The antibody Fv in this study covered a patch of BolA, a cell division protein from Gammaproteobacteria, made up of the N-terminal helix, the acidic loop that follows it and a neighboring strand. All structures and binding outcomes described here were predicted by computation, and none was measured in an experiment.

Target sequence: MSPAEILQILQSEAPEVNWTVDGDGYKYQVHAVGDVFSGLNAVKRQQFVYQLLNPYIADGRIHAVTIVAQTPAEHSGA

Starting Fv: VH: QVQLVQSGAEVKKPGASVKVSCKASGYTFTDYNLNWMRQAPGQGLEWMGWINPKSGVTKYADKFQGRVTFTLDTSISTAYMELSRLRSDDTAVYYCARALYGPAASDYWGQGTLVTVSS VL: DVVMTQSPLSLPVTLGQPASISCRSSQSVVSKLGNNLLHWYLQKPGQSPQLLIYKASNRASGVPDRFSGSGSGTDFTLKISRVEAEDVGVYYCMQNVGGTGTFGQGTKLEIK

In silico complex, binder last:
């Protein structure tokens, strides 16, 4: 599964989040920026993103994912 | 300050193609999706699609699928919209707009580009 | 496709009086994340559209607090508490659930 296909899915499922997907077809990096992460700790942010990807992980199209989830303030402030 | 500056007005014949440019400044070009819209004279707004400028991934409205192509030149912070096989009902003002970080609503709009299609 | 229906299509208002514009969607505009992906734009005469309200109720930067949005699911309202001359133009609601977009047909606000 290509990073572009994953991005298309994520942007359709959660258009209110700014998604970036990189990867080599084996490992993927997902960067998510959105105000929906306000008040969520790191574990809850990971779970939030994984819930969107679980169907594709379960059917084997996605093997390994690293997730960075930030609020807009955290992204611009970093 | 954020600006989106579009190319100038164009007059085309039916069957031709048009390519509208949108040059961004005042922000990190690859951090925000771009939306494309149009507005026929005296009519409402119509969404055409979006492009992610980091990846080049696009989504097109079904109406334009197969006739529209969004492209980028990130080295000059510029997006392009090309519409092919033009018809008279493609006469409109075409807009690019930056998707607001988070909700993807369009917060900064270009000045618009009038494309007139006449035989 | 999600159809967005605005009412009224024409809205004459006396300066200083309140105004209210309704937007109704043919399907829920609530995302899988629980957000109302409904936005309001104003297009002043001869200008590009400008964002007023995003996610039903959040004012965009620089938008006066006399503008407010409310609603959820399929029924949404834009309110102007006291109409000023600079508020003249066409108001559009827009949804982007599922990563695609549709606009309402517009409401022309004018001073009578």
């Amino acid at each position: 599964m290509s990073p572009a296909e994953i991005l298309q899915i994520l942007q359709s499922e959660a258009p209110e989040v700014n998604w970036t997907v990189d990867g080599d077809g084996y490992k993927y990096q997902v960067h998510a920026v959105g105000d929906v992460f306000s008040g969520l700790n790191a574990v809850k942010r990971q779970q939030f993103v994984y819930q969107l990807l679980n169907p594709y992980i379960a059917d084997g199209r996605i093997h390994a994912v690293t997730i960075v989830a930030q609020t807009p303030a955290e992204h611009s402030g970093a | 300050q954020v600006q989106l500056v579009q190319s100038g007005a164009e007059v085309k014949k039916p069957g031709a193609s048009v390519k509208v440019s949108c040059k961004a400044s005042g922000y990190t070009f690859t951090d925000y999706n771009l939306n494309w819209m149009r507005q026929a004279p005296g009519q409402g707004l119509e969404w055409m699609g979006w492009i992610n400028p980091k990846s080049g991934v696009t989504k097109y409205a079904d109406k334009f699928q197969g006739r529209v192509t969004f492209t980028l030149d990130t080295s000059i912070s510029t997006a392009y919209m090309e519409l092919s096989r033009l018809r008279s009902d493609d006469t409109a003002v075409y807009y690019c707009a930056r998707a607001l970080y988070g909700p993807a609503a369009s917060d900064y709009w270009g000045q618009g580009t009038l494309v007139t299609v006449s035989s | 496709d999600v159809v967005m229906t605005q009412s009224p299509l024409s809205l004459p208002v006396t300066l200083g009086q309140p105004a209210s514009i309704s937007c109704r969607s043919s399907q829920s505009v609530v995302s899988k994340l629980g957000n109302n992906l409904l936005h309001w734009y104003l297009q002043k005469p001869g200008q590009s559209p400008q964002l007023l309200i995003y996610k039903a109720s959040n004012r965009a930067s620089g938008v006066p607090d006399r503008f407010s949005g409310s609603g959820s699911g399929t029924d949404f309202t834009l309110k102007i508490s006291r109409v000023e001359a600079e508020d003249v133009g066409v108001y559009y609601c827009m949804q982007n659930v599922g990563g695609t977009g549709t606009f309402g047909q517009g409401t022309k606000l004018e001073i009578k």

Binder residues are marked HC for the heavy chain or LC for the light chain, and unmarked residues belong to BolA. Numbering is sequential along each chain rather than by an antibody scheme.

At the start, HC W50, HC N52 and HC V57 lay along the target helix at A4, L7 and Q11, while HC Y101 rested against N18, V33 and P72. LC S31 and LC N35 hydrogen-bonded to E16, LC K32 formed a salt bridge with E13, and LC L33 sat among A14, E16, V36 and F48. Each mutant was built from the best design so far, the incumbent, and compared with it.

When the binder took on N to F at HC position 52, the predicted result was essentially no change in binding. The asparagine had packed against L7 and hydrogen-bonded to the backbone of W19. The phenylalanine only grazed L7, Q11, N18 and W19, and HC N33 lost its hydrogen bond to Q11. The contacts did not explain why these losses were tolerated. The starting design remained the incumbent.

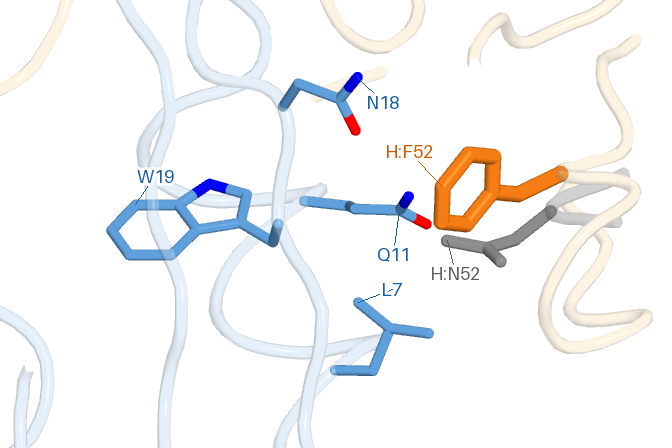
N to F at HC position 52, with the old side chain in gray, the new one in orange and target residues L7, Q11, N18 and W19 in blue. The close-ups each come from a single predicted structure, whose polar contacts are dashed; the description keeps to bonds found in a majority of the models.

Y to F at HC position 101, together with G to Y at LC position 99, was a predicted loss for binding. HC Y101 had leaned on N18, V33 and P72, and LC G99 had skimmed Q11, S12 and P15. The mutant could not be placed reliably on the target, so its contacts offered no explanation, and both mutations were dropped.

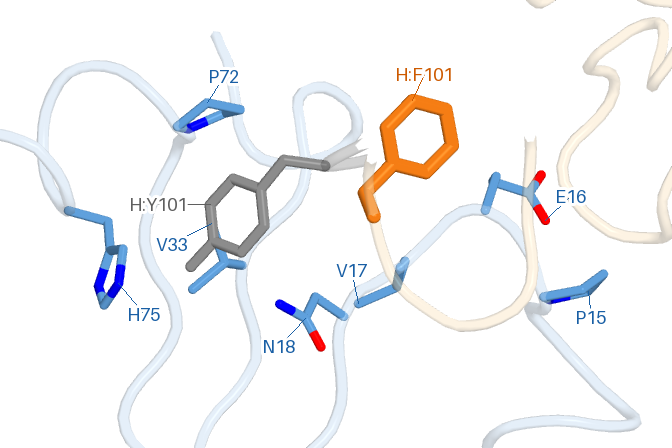
Y to F at HC position 101, shown with target residues including N18, V33 and P72.

Set against the incumbent, a mutant with N to E at LC position 35 and L to D at LC position 37 was computed to bind about the same. LC E35 traded a hydrogen bond to E16 for packing against E16 and V36. LC D37 stayed against P15 and E16 but brought like charges together. Meanwhile HC V57 gained Q8 and HC P103 gained P15, as HC K54 left T20 and HC Y101 left N18 and V33. Gains and losses may have cancelled, and the incumbent stood.

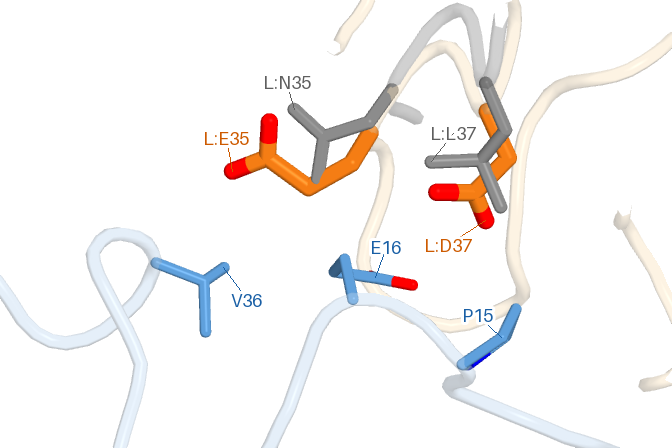
N to E at LC position 35 and L to D at LC position 37, with target P15, E16 and V36.

After S to Y at HC position 55 and L to E at HC position 100, the binder was predicted to bind tighter. Where the serine had scarcely reached L7, the tyrosine packed against it and hydrogen-bonded to the backbone of V21. Neither residue at HC position 100 made lasting contact with BolA. Among other shifts, HC V57 reached Q8 and HC A104 reached E16, while HC N33 swapped its hydrogen bond with Q11 for packing. A ring spanning helix and strand was a plausible benefit, but the mutations were not tested separately. Both were carried forward.

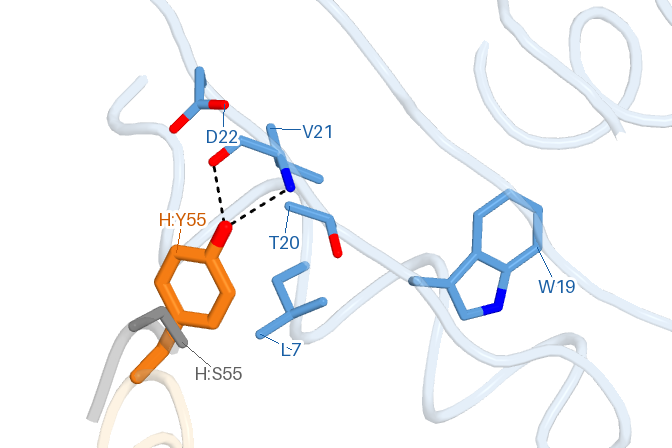
S to Y at HC position 55, with target L7, W19, T20, V21 and D22.

With A to F at HC position 99 in place, the binder outperformed the incumbent in predicted binding. The alanine had made no consistent contact, whereas the phenylalanine reached P15. Aromatic rings pack well against proline, which probably outweighed the loss of HC N33 packing against Q11. This mutant became the incumbent.

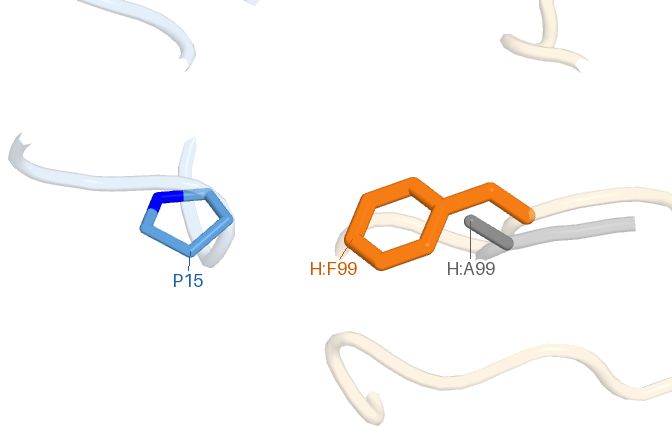
A to F at HC position 99, with target P15.

Given G to Q at both LC positions 98 and 99, binding was expected to be diminished. LC Q98 merely brushed S12, as the glycine had. LC Q99 lay against Q11 and S12 but gave up a backbone-to-backbone hydrogen bond that LC G99 made with S12 in the incumbent. HC W50 also lost Q11, HC K59 lost its hydrogen bond to S12, and LC K32 lost L52. The added bulk may have displaced the binder along the helix, and the pair was discarded.

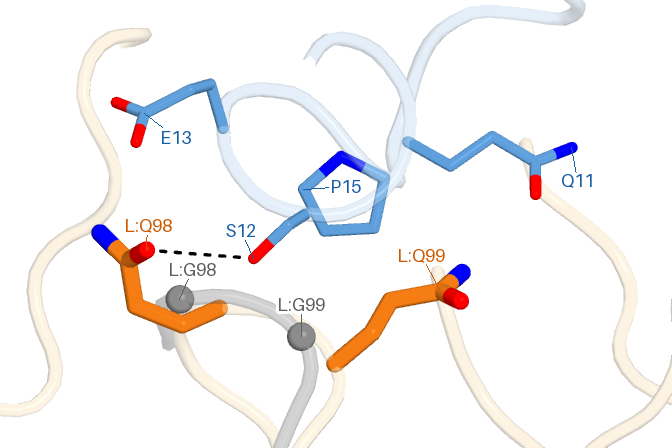
G to Q at LC positions 98 and 99, with target Q11, S12, E13 and P15.

When the binder took on S to R at LC position 31, the result was a large loss of predicted binding. The serine had hydrogen-bonded to E16, and the arginine formed a salt bridge there plus a hydrogen bond to the backbone of E13. Next door, however, LC K32 lost its salt bridge with E13 and its packing against L52, gaining a hydrogen bond to Q51, and LC L33 lost A14. The long side chain apparently cost its neighbors more than it contributed, so the serine stayed.

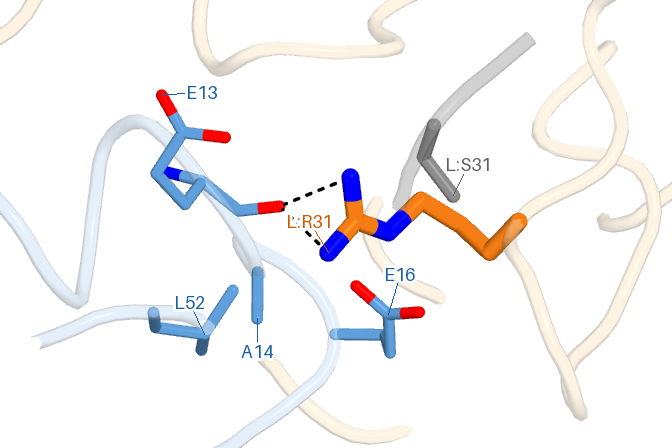
S to R at LC position 31, with target E13, A14, E16 and L52.

Y to F at HC position 55, combined with G to K at LC position 98, was binding-neutral in the model. The phenylalanine kept the ring's contacts with L7 and T20 but had no hydroxyl to offer the V21 backbone. The lysine replaced a faint touch on S12 with a salt bridge to E13. Either that bridge offset the lost hydrogen bond, or neither mattered much. The incumbent was retained.

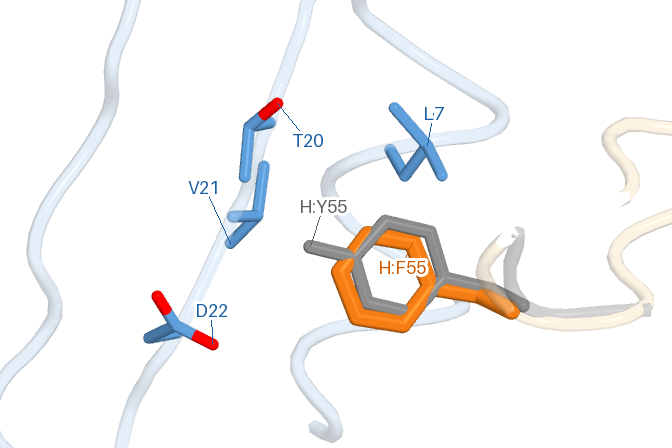
Y to F at HC position 55, with target L7, T20, V21 and D22.

Against the incumbent, the mutant with L to K at LC position 33 was predicted to bind far more weakly. The leucine had nestled against A14, E16, V36 and F48, a largely nonpolar surface. No trustworthy bound structure emerged for the mutant, so the cost of burying a charge there was only a likely explanation. The leucine was kept.

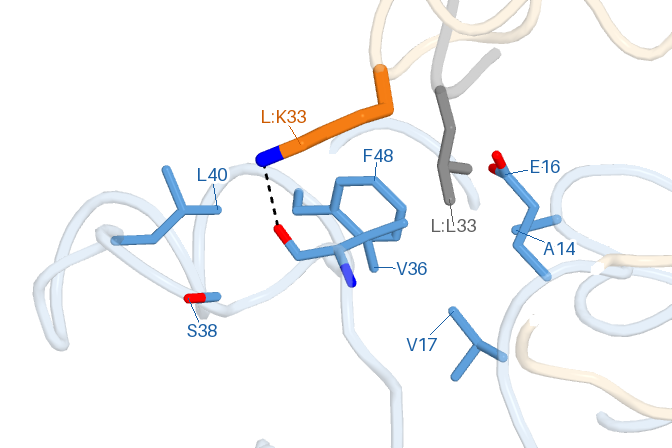
L to K at LC position 33, with target residues including A14, E16, V36 and F48.

After K to Y at LC position 55, the binder was expected to bind much as before. The lysine had not steadily engaged the target, while the tyrosine settled against E16. Another contact with an already well-surrounded glutamate seemed to add little, and the mutation was not adopted.

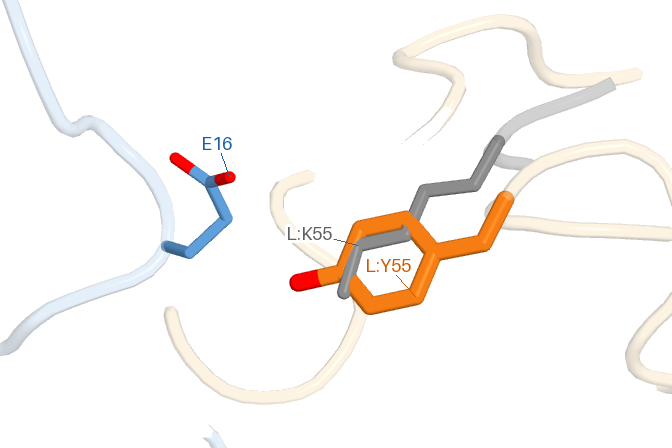
K to Y at LC position 55, with target E16.

With Y to W at HC position 101 and G to N at LC position 99 in place, the binder roughly matched the incumbent in predicted binding. The tyrosine had covered E16, V17 and N18, and the tryptophan covered E16, N18, V33 and P72. The asparagine exchanged the glycine's backbone bond to S12 for a hydrogen bond to the Q11 backbone and packing against Q11 and P15. Elsewhere HC K59 lost S12, LC K32 lost L52 and LC L37 lost P15, perhaps balancing the gains. Neither mutation was kept.

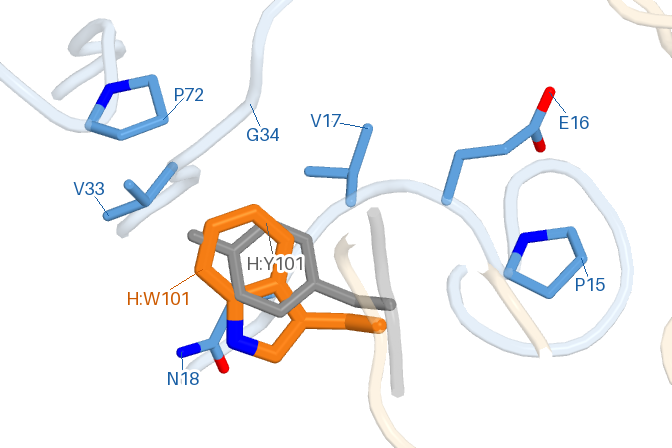
Y to W at HC position 101, with target residues including E16, V17, N18, V33 and P72.

Given N to L at LC position 96 and G to S at LC position 98, the model expected weaker binding. Before and after, these positions made only glancing contact with P15 and S12, respectively, so their own contacts did not explain the result. HC K59 again lost its hydrogen bond to S12, suggesting an indirect effect. The incumbent held.

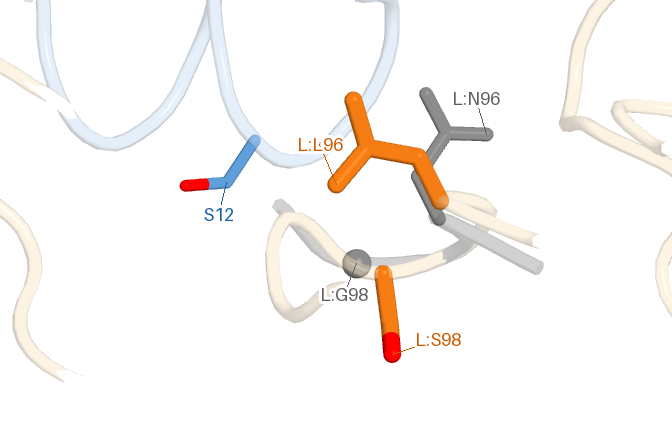
N to L at LC position 96 and G to S at LC position 98, with target S12.

When the binder took on V to Y at HC position 57 and Y to L at HC position 101, predicted binding fell sharply. The valine had fitted against A4, L7 and Q8, and HC Y101 against E16, V17 and N18. The mutant's position on BolA was too uncertain to read contacts from. Crowding at the helix or loss of the aromatic ring at HC position 101 could have been responsible, and both mutations were rejected.

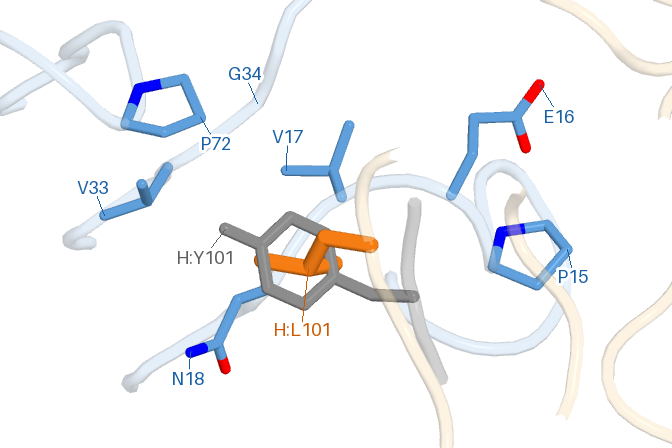
Y to L at HC position 101, with target residues including E16, V17 and N18.

Y to M at HC position 101, paired with K to R at LC position 32, was a loss for modelled binding. The methionine kept V17 and N18 but let go of E16. The arginine preserved the lysine's salt bridge with E13 and packing against L52, and added a hydrogen bond to the Q51 backbone. A flexible chain may have covered the loop less well than a ring, though the arginine could not be cleared of blame. The pair was set aside.

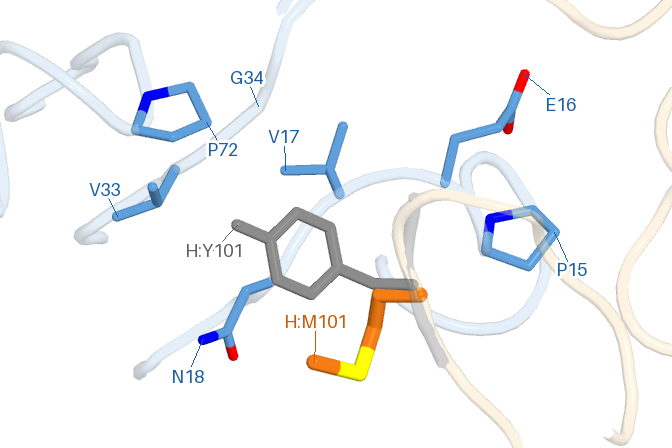
Y to M at HC position 101, with target residues including P15, E16, V17 and N18.

Compared with the incumbent, the mutant with G to N at HC position 102 and N to S at LC position 35 was predicted to bind tighter. The glycine had only grazed E16, whereas HC N102 hydrogen-bonded to target D35. LC S35 kept both the hydrogen bond and the packing with E16 using a shorter side chain. HC Y55 gained A4 and HC Y101 gained G34 and P72, while LC L33 lost E16. The new bond and a closer fit may both have helped, and the two mutations were carried forward together.

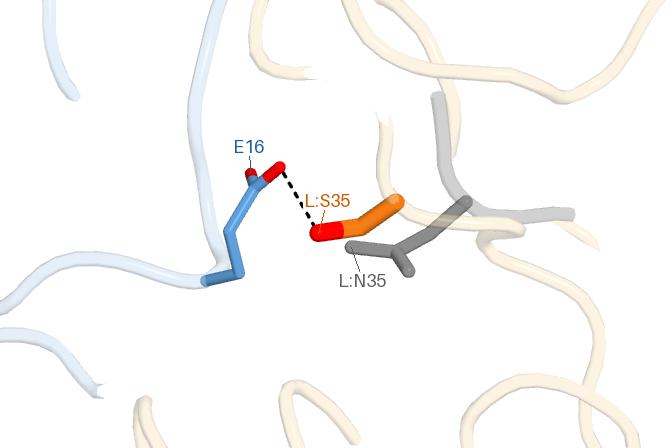
N to S at LC position 35, with target E16.

That mutant was the best design overall, with a confidently modelled interface and far better predicted binding than the start. It carried S to Y at position 55, A to F at position 99, L to E at position 100 and G to N at position 102 in the HC, and N to S at position 35 in the LC.

Final Fv: VH: QVQLVQSGAEVKKPGASVKVSCKASGYTFTDYNLNWMRQAPGQGLEWMGWINPKYGVTKYADKFQGRVTFTLDTSISTAYMELSRLRSDDTAVYYCARFEYNPAASDYWGQGTLVTVSS VL: DVVMTQSPLSLPVTLGQPASISCRSSQSVVSKLGSNLLHWYLQKPGQSPQLLIYKASNRASGVPDRFSGSGSGTDFTLKISRVEAEDVGVYYCMQNVGGTGTFGQGTKLEIK

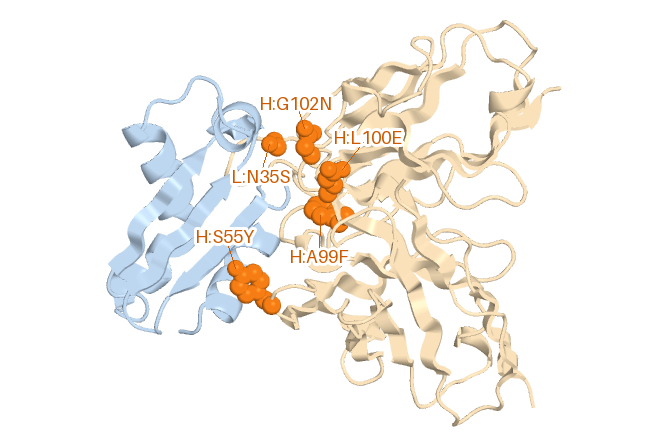
The whole final complex, with BolA in pale blue, the binder in pale orange and the side chains that differ from the start as orange spheres.

The predictions favored a binder that covered BolA's helix and loop with rings and compact nonpolar groups. That meant an aromatic residue at HC position 55 against L7, phenylalanine at HC position 99 against P15, and tyrosine, or possibly tryptophan, at HC position 101 across E16 and N18. HC W50 and HC V57 stayed on the helix, LC L33 on the V36 and F48 patch, and LC K32 paired with E13. Small hydrogen-bond donors suited the other acidic residues, with serines at LC positions 31 and 35 for E16 and asparagine at HC position 102 for D35.

The predictions most clearly disfavored lysine at LC position 33 and arginine at LC position 31. Less directly, since these mutations came in pairs, they argued against nonaromatic residues at HC position 101 and a large ring at HC position 57, and showed no benefit from replacing the glycines at LC positions 98 and 99. On the whole, they favored reaching new target surface while preserving the existing hold on S12, E13 and E16.